# Tuning a nanobody against a GIN domain adhesin protein

Our starting design is a nanobody of 123 residues, with this sequence: QVQLVETGGGLVQAGGSLRLSCVASGGSFSINAMGWFRQAPGKERDFVAGIDWSDGTTYYQDSVKGRFTISRDNAKNTVYLQMNSLKPEDTAVYYCKASIQYPSDPDDYYRVWGRGTLVTVSS

Its target is an auto-transporter adhesin head GIN domain-containing protein from Flavobacteriaceae, possibly just one domain of it: MKQIYVFLTAALMACTMHAQEDYTDLVQIGDNITIGEPTGSSYQHIDVPRKNFIIKRGGIANISSLNNLTVTVTDINYGENPKITFKRSNNQKFFRVYKTMTASLNGAIASGELRLPKMEGKGSIVR

Structure prediction before any mutation:
Amino acid sequence: MKQIYVFLTAALMACTMHAQEDYTDLVQIGDNITIGEPTGSSYQHIDVPRKNFIIKRGGIANISSLNNLTVTVTDINYGENPKITFKRSNNQKFFRVYKTMTASLNGAIASGELRLPKMEGKGSIVR
Amino acid sequence: QVQLVETGGGLVQAGGSLRLSCVASGGSFSINAMGWFRQAPGKERDFVAGIDWSDGTTYYQDSVKGRFTISRDNAKNTVYLQMNSLKPEDTAVYYCKASIQYPSDPDDYYRVWGRGTLVTVSS
């Protein structure tokens, strides 16, 4: 039991440690980006507050309301696991209570949970 | 198609100043944001400064706060980077980046890169 759990945990960590593309040079503060569909039954890379916390703050816990929202990047933490902070581009609050939300940048972009602007042309920078 | 052209790079002594400019041109488009990235030899491309085109809010990488100032001229589709108190570690190719929309494609945003301008800061 313990050794099977450790083996499965190591295999999962190895899978998650496969090279994930770094998107920090494709996003700048002030950019408009779009929230897409969740990767699974829920968002895996966008930090969605739990429904009971939303309700306790007097909010409306409609997670599907995130899909297709346009958001503006307000901060990027460039550490080993880059995180972005964003607001709704219309300055309304998420779930009527949160001014900002966060996401794990590289996972959110790679999964389509956040969609970058499309690339224009083919200059010396290919991305 | 929109193109970005950077100017103002060059060689400068440590402690000196340079002013970079970037002009966006090419047909009918609107600018959502513009900014500057830099890439030193053998390094990844890093964010330097950005400006939200709708409200003029500015953003800076911590290492340049107080030394660099981003500004814009909306009428000329131009962003500027005033670089003061330059250090050898500021040596890089500086790239302009823009987030734009086309009237013919209102549901999409586009990112555009300039060709870059070299800034060399000698000790």
């Amino acid at each position: 039991m313990k050794q099977i759990y450790v083996f499965l945990t190591a295999a999962l960590m190895a899978c998650t440690m496969h090279a994930q593309e770094d998107y920090t040079d494709l996003v700048q503060i002030g950019d408009n980006i779009t929230i897409g569909e969740p990767t699974g039954s829920s968002y895996q890379h966008i930090d969605v507050p739990r429904k009971n916390f939303i309700i306790k703050r007097g909010g409306i816990a409609n997670i599907s309301s995130l899909n297709n929202l346009t958001v503006t990047v307000t901060d990027i933490n460039y550490g080993e696991n880059p995180k972005i902070t964003f607001k709704r581009s219309n300055n309304q609050k998420f779930f009527r209570v949160y001014k900002t939300m966060t996401a794990s940048l590289n996972g959110a972009i790679a999964s389509g949970e956040l969609r970058l602007p499309k690339m224009e042309g083919k200059g010396s920078i290919v991305r | 198609q929109v193109q970005l052209v950077e100017t103002g790079g060059g060689l400068v002594q440590a402690g000196g100043s340079l002013r970079l400019s970037c002009v966006a041109s090419g047909g009918s488009f609107s600018i959502n944001a513009m900014g500057w990235f830099r890439q030193a030899p053998g390094k990844e491309r890093d964010f330097v400064a950005g400006i939200d085109w709708s409200d003029g809010t500015t953003y800076y990488q911590d290492s340049v706060k107080g030394r660099f100032t981003i500004s814009r001229d909306n009428a000329k589709n131009t962003v500027y980077l005033q670089m003061n108190s330059l250090k050898p570690e500021d040596t890089a190719v500086y790239y302009c980046k823009a987030s734009i929309q086309y009237p013919s494609d209102p549901d999409d945003y586009y990112r555009v890169w300039g060709r870059g301008t070299l800034v060399t800061v000698s000790s």

Every structure and outcome we discuss comes from prediction, and real binding may differ. Residues are numbered sequentially along each chain, without an antibody numbering scheme.

The nanobody lays CDR3 along the target's loop from Pro117 to Glu120, pairing backbone with backbone. Its framework residues Phe37, Arg45 and Phe47 lie against the target's stretch from Asp25 to Ile29, while its Lys97 forms a salt bridge with the target's Asp31. This design is our first baseline, meaning the best so far, and each trial is made from the baseline and judged against it.

Trial 1. We begin with Asp52→Asn in CDR2 and Arg111→Tyr in CDR3. Asp52 only grazes the target's Gly30 and Thr72. Arg111 hydrogen-bonds to the backbone of the target's Pro117, packs against Lys118 and Met119, and pairs its main chain with Lys118 and Glu120. The combination is predicted to be damaging, and the baseline stays. No reliable pose emerges, so we cannot read new contacts. Arg111 has more to lose, which makes it the likelier cause.

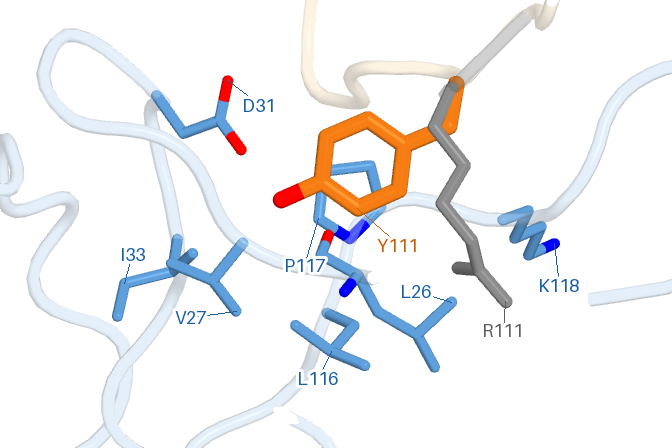
Arg111→Tyr, laid onto the earlier pose near target Asp31, Pro117 and Lys118, with the old side chain gray, the new one orange and target residues blue. Each close-up shows one of several predicted models, with close polar atoms joined by dashes; a bond that most other predictions lack is treated as absent in the text.

Trial 2. Next come Ser28→Thr, at a CDR1 position with no lasting target contact, and Arg111→Ala, at the same CDR3 site. The prediction is that this is severely damaging. Again the placement is uncertain. Alanine can keep main-chain hydrogen bonds, so the loss of arginine's reach and charge is a plausible reason.

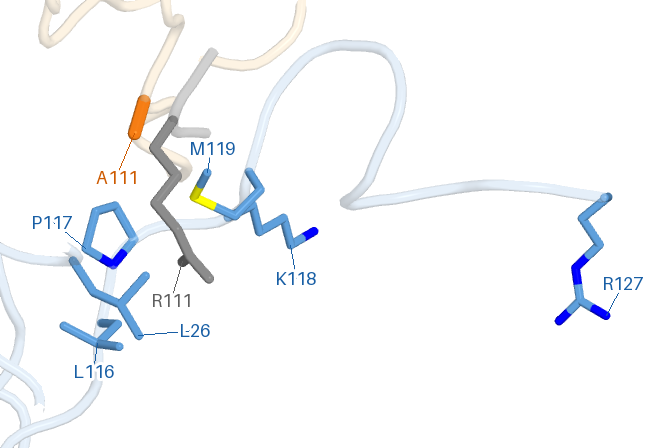
Arg111→Ala beside target Leu26, Pro117, Lys118 and Met119.

Trial 3. Now we try Tyr59→Phe and Asp108→Phe. Tyr59, in CDR2, rests on the target's Ile29 and Thr74, and Asp108, in CDR3, makes a salt bridge with the target's Lys118. Together they are predicted to be very damaging, and no dependable pose results. One edit removes a hydroxyl and the other swaps a charge for a bulky ring; either could be responsible.

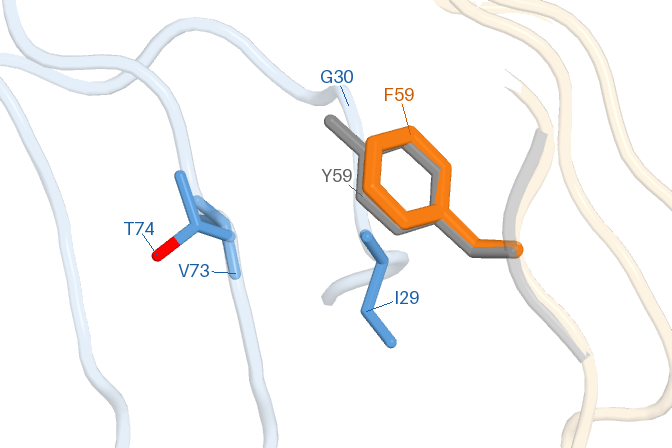
Tyr59→Phe, laid onto the earlier pose beside target Ile29 and Thr74.

Trial 4. In CDR1 we make Asn32→Tyr and Ala33→Phe. The binder's Asn32 brushes the target's Gly30 and Asn32, and Ala33 sits against Gly30. This pair is predicted to be strongly advantageous and becomes the baseline. Tyr32 hardly reaches the target, but Phe33 covers both Ile29 and Gly30. Glycine has no side chain, so it plausibly leaves a surface that a ring can cover better than a methyl group. The pose also shifts: the binder's Phe37 and Arg45 stop packing on the target's Asp25, its Asp52 gains a salt bridge to Lys87, and its Ser54 hydrogen-bonds to Asn91.

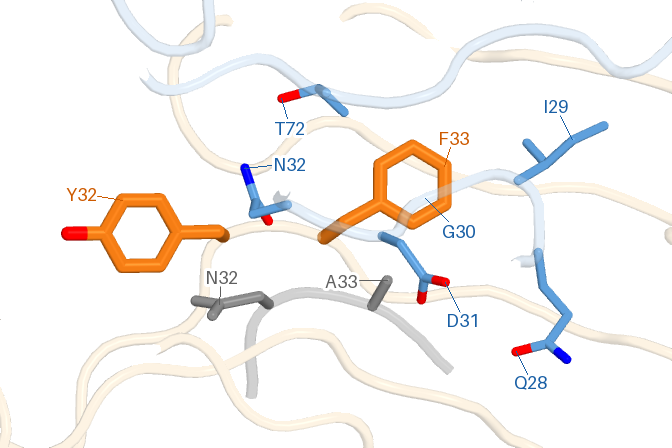
Ala33→Phe and Asn32→Tyr near target Ile29, Gly30 and Asn32.

Trial 5. Back in CDR3, we pair Ser99→Ala with Arg111→Asn. Ser99 hydrogen-bonds to the target's Asn32. In the shifted pose, Arg111 forms a salt bridge with the target's Asp31 and hydrogen-bonds to Gln28 and the Leu26 backbone. A heavily damaging effect is predicted, so we keep the baseline. The variant has no convincing pose, perhaps because alanine lacks the hydroxyl and asparagine is too short and uncharged to stand in for arginine.

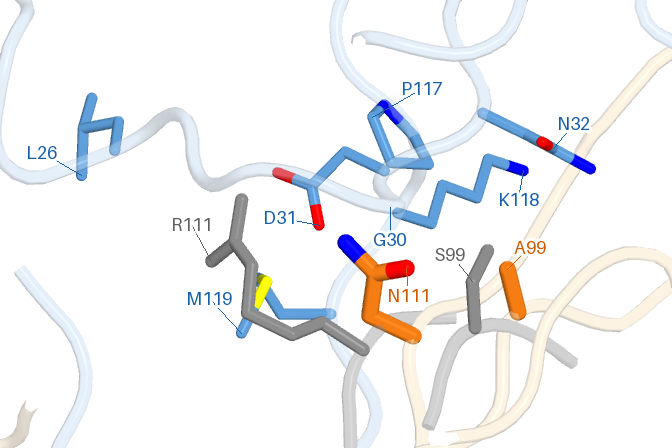
Arg111→Asn and Ser99→Ala near target Leu26, Asp31 and Asn32.

Trial 6. Take Asp105→Gln and Val112→Lys, both in CDR3. Asp105 just skims the target's Lys118, and Val112 packs against Glu120. These edits are predicted to be damaging and are dropped. Gln105 makes no lasting contact, while Lys112 keeps the packing and adds a salt bridge to Glu120. The contacts do not explain the setback, and we see that a new charge pair need not mean a better design.

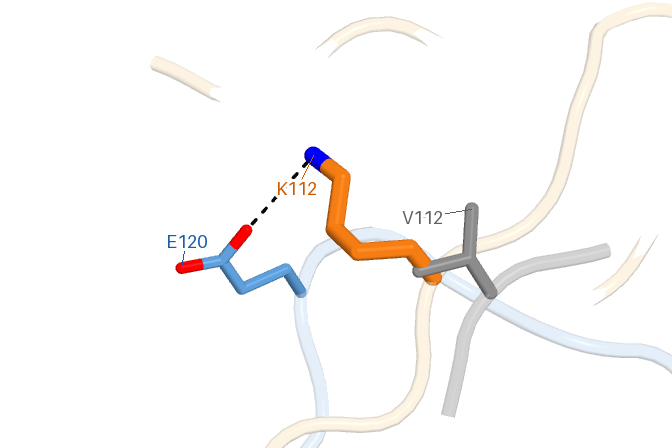
Val112→Lys next to target Glu120.

Trial 7. Here Tyr32→Asn restores the original CDR1 residue, alongside Pro103→Val in CDR3. Tyr32 only grazes the target's Asn32, and Pro103 has no regular contact. The result is predicted to be advantageous, and both edits enter the baseline. Neither position changes its contacts, although the binder's Lys97 trades a hydrogen bond to the target's Ile29 backbone for one to Gln28. The cause is unclear, but the tyrosine appears dispensable, which points to Phe33 as the useful edit in trial 4.

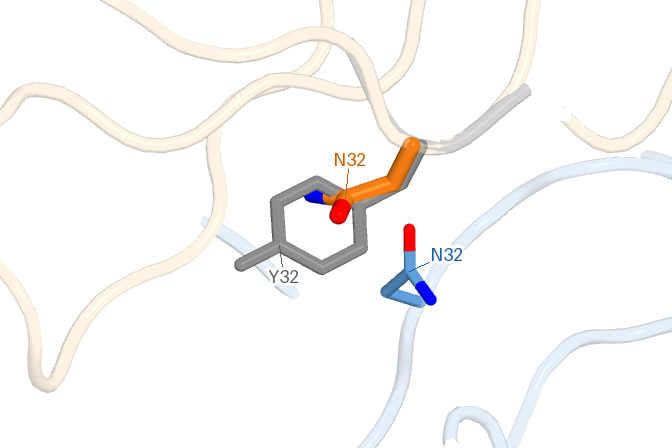
Tyr32→Asn on the binder, beside the target's Asn32.

Trial 8. We turn to two tyrosines, with Tyr59→Glu and Tyr110→Ala. Tyr59 now rests on the target's Thr74, and Tyr110 lies against Lys118 and Glu120. Replacing both is predicted to be highly damaging, and the pose becomes unreliable. Rings pack well against threonine and the carbon stems of long charged side chains, so lost packing at either site may be the reason.

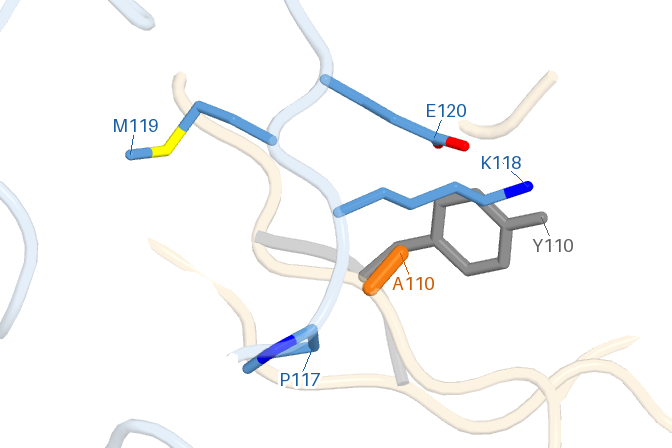
Tyr110→Ala beside the target loop from Pro117 to Glu120.

Trial 9. The edits are Ser54→Arg in CDR2 and Arg111→Phe. Ser54 hydrogen-bonds to the target's Asn91, while Arg111 links the target's Leu26 and Asp31 with Pro117 and Met119. This variant is predicted to be severely damaging. Arg54 leans on the target's Asn90 and gives up the hydrogen bond. Phe111 keeps the main-chain pairing and packs along the loop, but loses Asp31 and Leu26. Packing alone probably cannot replace those polar links.

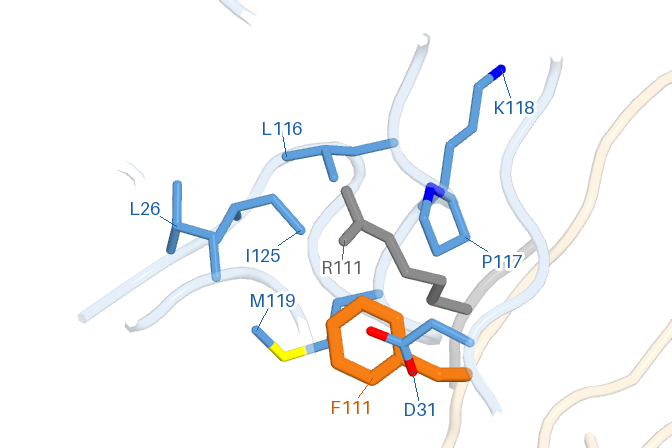
Arg111→Phe among target Leu26, Asp31, Pro117 and Met119.

Trial 10. Now Phe33→His accompanies Arg111→Ala. Phe33 lies on the target's Gly30, and Arg111 has the contacts just described. Here the predicted effect is strongly damaging, leaving the baseline in place. His33 still touches Gly30, but Ala111 retains only the main-chain pairing. A more polar ring at 33 may contribute, as may the loss of an arginine beside the target's Asp31.

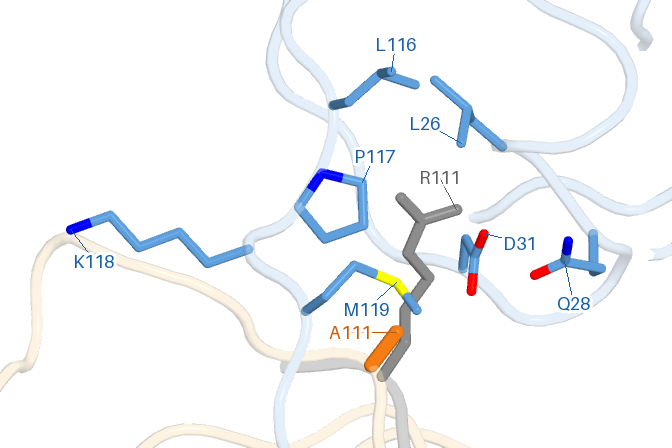
Arg111→Ala near target Leu26, Gln28, Asp31 and Met119.

Trial 11. Consider Asp105→Ile with Tyr109→Arg. Asp105 is at the fringe of the target's Lys118, whereas Tyr109 packs on Asn32 and Thr70 and bonds to the Lys118 backbone through its main chain. The two are predicted to be very damaging, with no trustworthy pose. Trading a seated ring for a flexible positive charge near a lysine seems the likelier problem, though Asp105 also changed in trial 6.

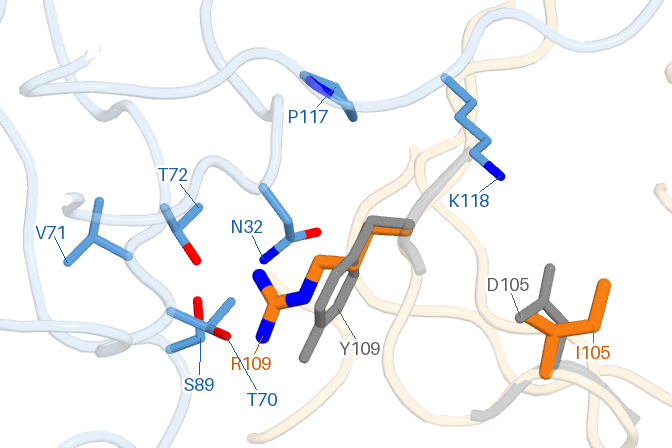
Tyr109→Arg and Asp105→Ile, laid onto the earlier pose near target Asn32, Thr70 and Lys118.

Trial 12. Staying in CDR3, we make Tyr102→Leu and Asp108→Thr. Tyr102 packs against and hydrogen-bonds to the target's Glu120, and Asp108 has its salt bridge to Lys118. The pair is predicted to be tolerated, with essentially no change, so the baseline stands. Leu102 scarcely reaches Glu120, and Thr108 touches Lys118 without a charge pair. Both polar bonds seem expendable, perhaps because water competes for them.

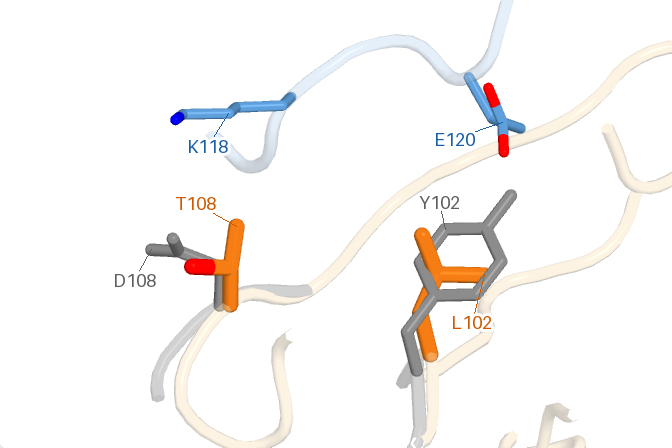
Asp108→Thr and Tyr102→Leu beside target Lys118 and Glu120.

Trial 13. We combine Lys97→Arg with Arg111→Ala. Both old side chains form salt bridges with the target's Asp31, and Lys97 also packs on and hydrogen-bonds to Gln28. This combination is predicted to be advantageous and gives a new baseline. Arg97 holds Asp31 and packs on Gln28, while Ala111 keeps the main-chain pairing and touches Met119. Every earlier replacement of Arg111, alanine included, had lysine at 97 and fared poorly. We can infer that this site favors an arginine, supplied from either position, though the partner edits differed too.

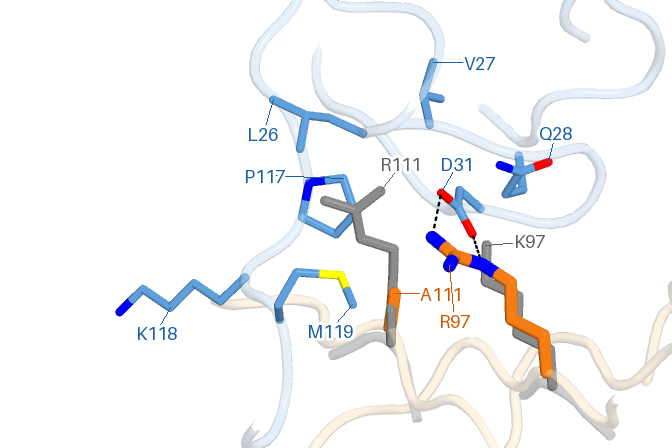
Arg111→Ala and Lys97→Arg near target Gln28, Asp31 and Met119.

Trial 14. Tyr59→Glu returns, this time with Asp108→Leu. The old residues contact the target's Thr74 and Lys118, respectively. The edits are predicted to be greatly damaging, and we set them aside. No clear pose is found. Since threonine was accepted at 108, the missing salt bridge is an unlikely explanation by itself. A larger hydrophobic group there, or the loss of Tyr59, would also fit trial 3.

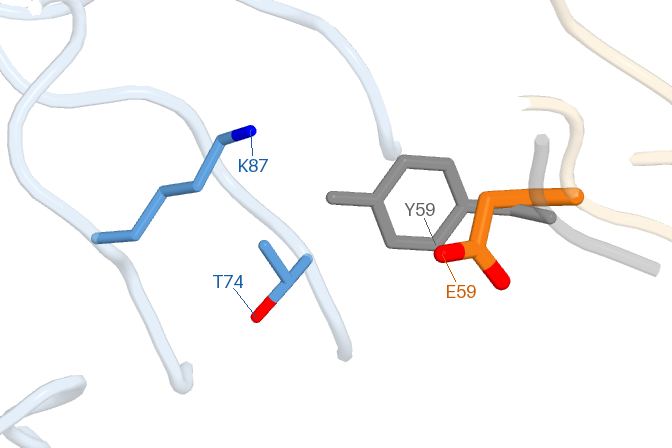
Tyr59→Glu near target Thr74 and Lys87.

Trial 15. We make Phe33→Tyr and Tyr102→Gln. Phe33 covers the target's Ile29 and Gly30, and Tyr102 bonds to Glu120. A sharply damaging outcome is predicted, and the baseline holds. The variant cannot be placed with confidence. Because leucine was accepted at 102, suspicion falls on the added hydroxyl at 33, which may suit that nonpolar contact poorly, but Gln102 is not cleared.

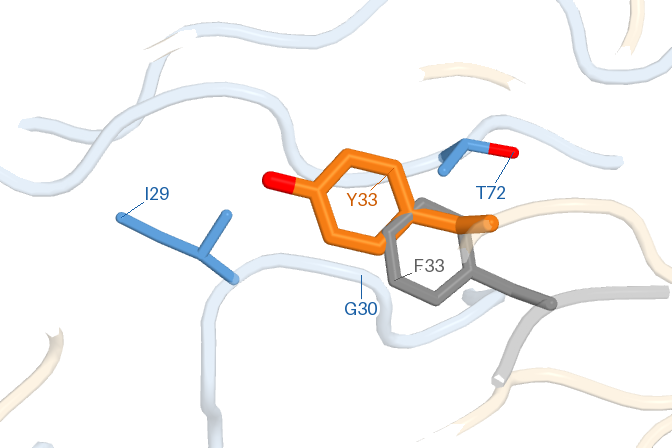
Phe33→Tyr beside target Ile29, Gly30 and Thr72.

The best design overall comes from trial 13 and carries Ala33→Phe, Lys97→Arg, Pro103→Val and Arg111→Ala. It is predicted to be far better than the start, with a confidently modelled interface. Its sequence is: QVQLVETGGGLVQAGGSLRLSCVASGGSFSINFMGWFRQAPGKERDFVAGIDWSDGTTYYQDSVKGRFTISRDNAKNTVYLQMNSLKPEDTAVYYCRASIQYVSDPDDYYAVWGRGTLVTVSS

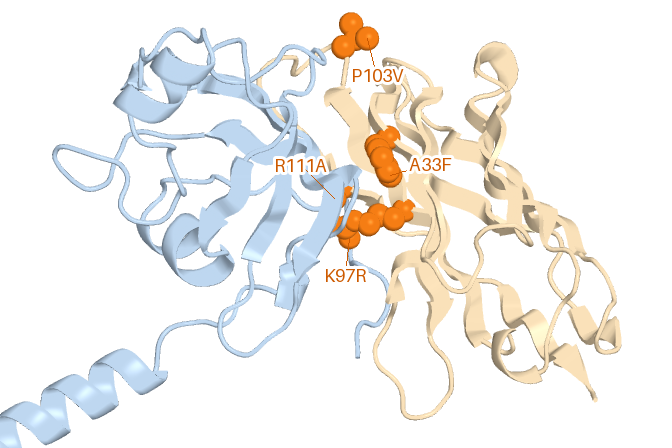
The final complex, with the target pale blue, the binder pale orange and the side chains that differ from the start as orange spheres.

So what does this target want? The predictions favor phenylalanine at binder position 33, over the target's Ile29 and Gly30, and an arginine facing the target's Asp31, best supplied from 97 with alanine at 111. They favor a CDR3 backbone paired with the target's Lys118 and Glu120, tyrosines kept at binder positions 59, 109 and 110, and small polar residues at 52, 54 and 99 to meet the target's Lys87, Asn91 and Asn32. Binder positions 102 and 108 have some latitude.

The predictions argue against removing Arg111 without an arginine at 97, against more polar rings at 33, and against bulky hydrophobic residues at 108. Because edits always came in pairs, each of these preferences remains an inference.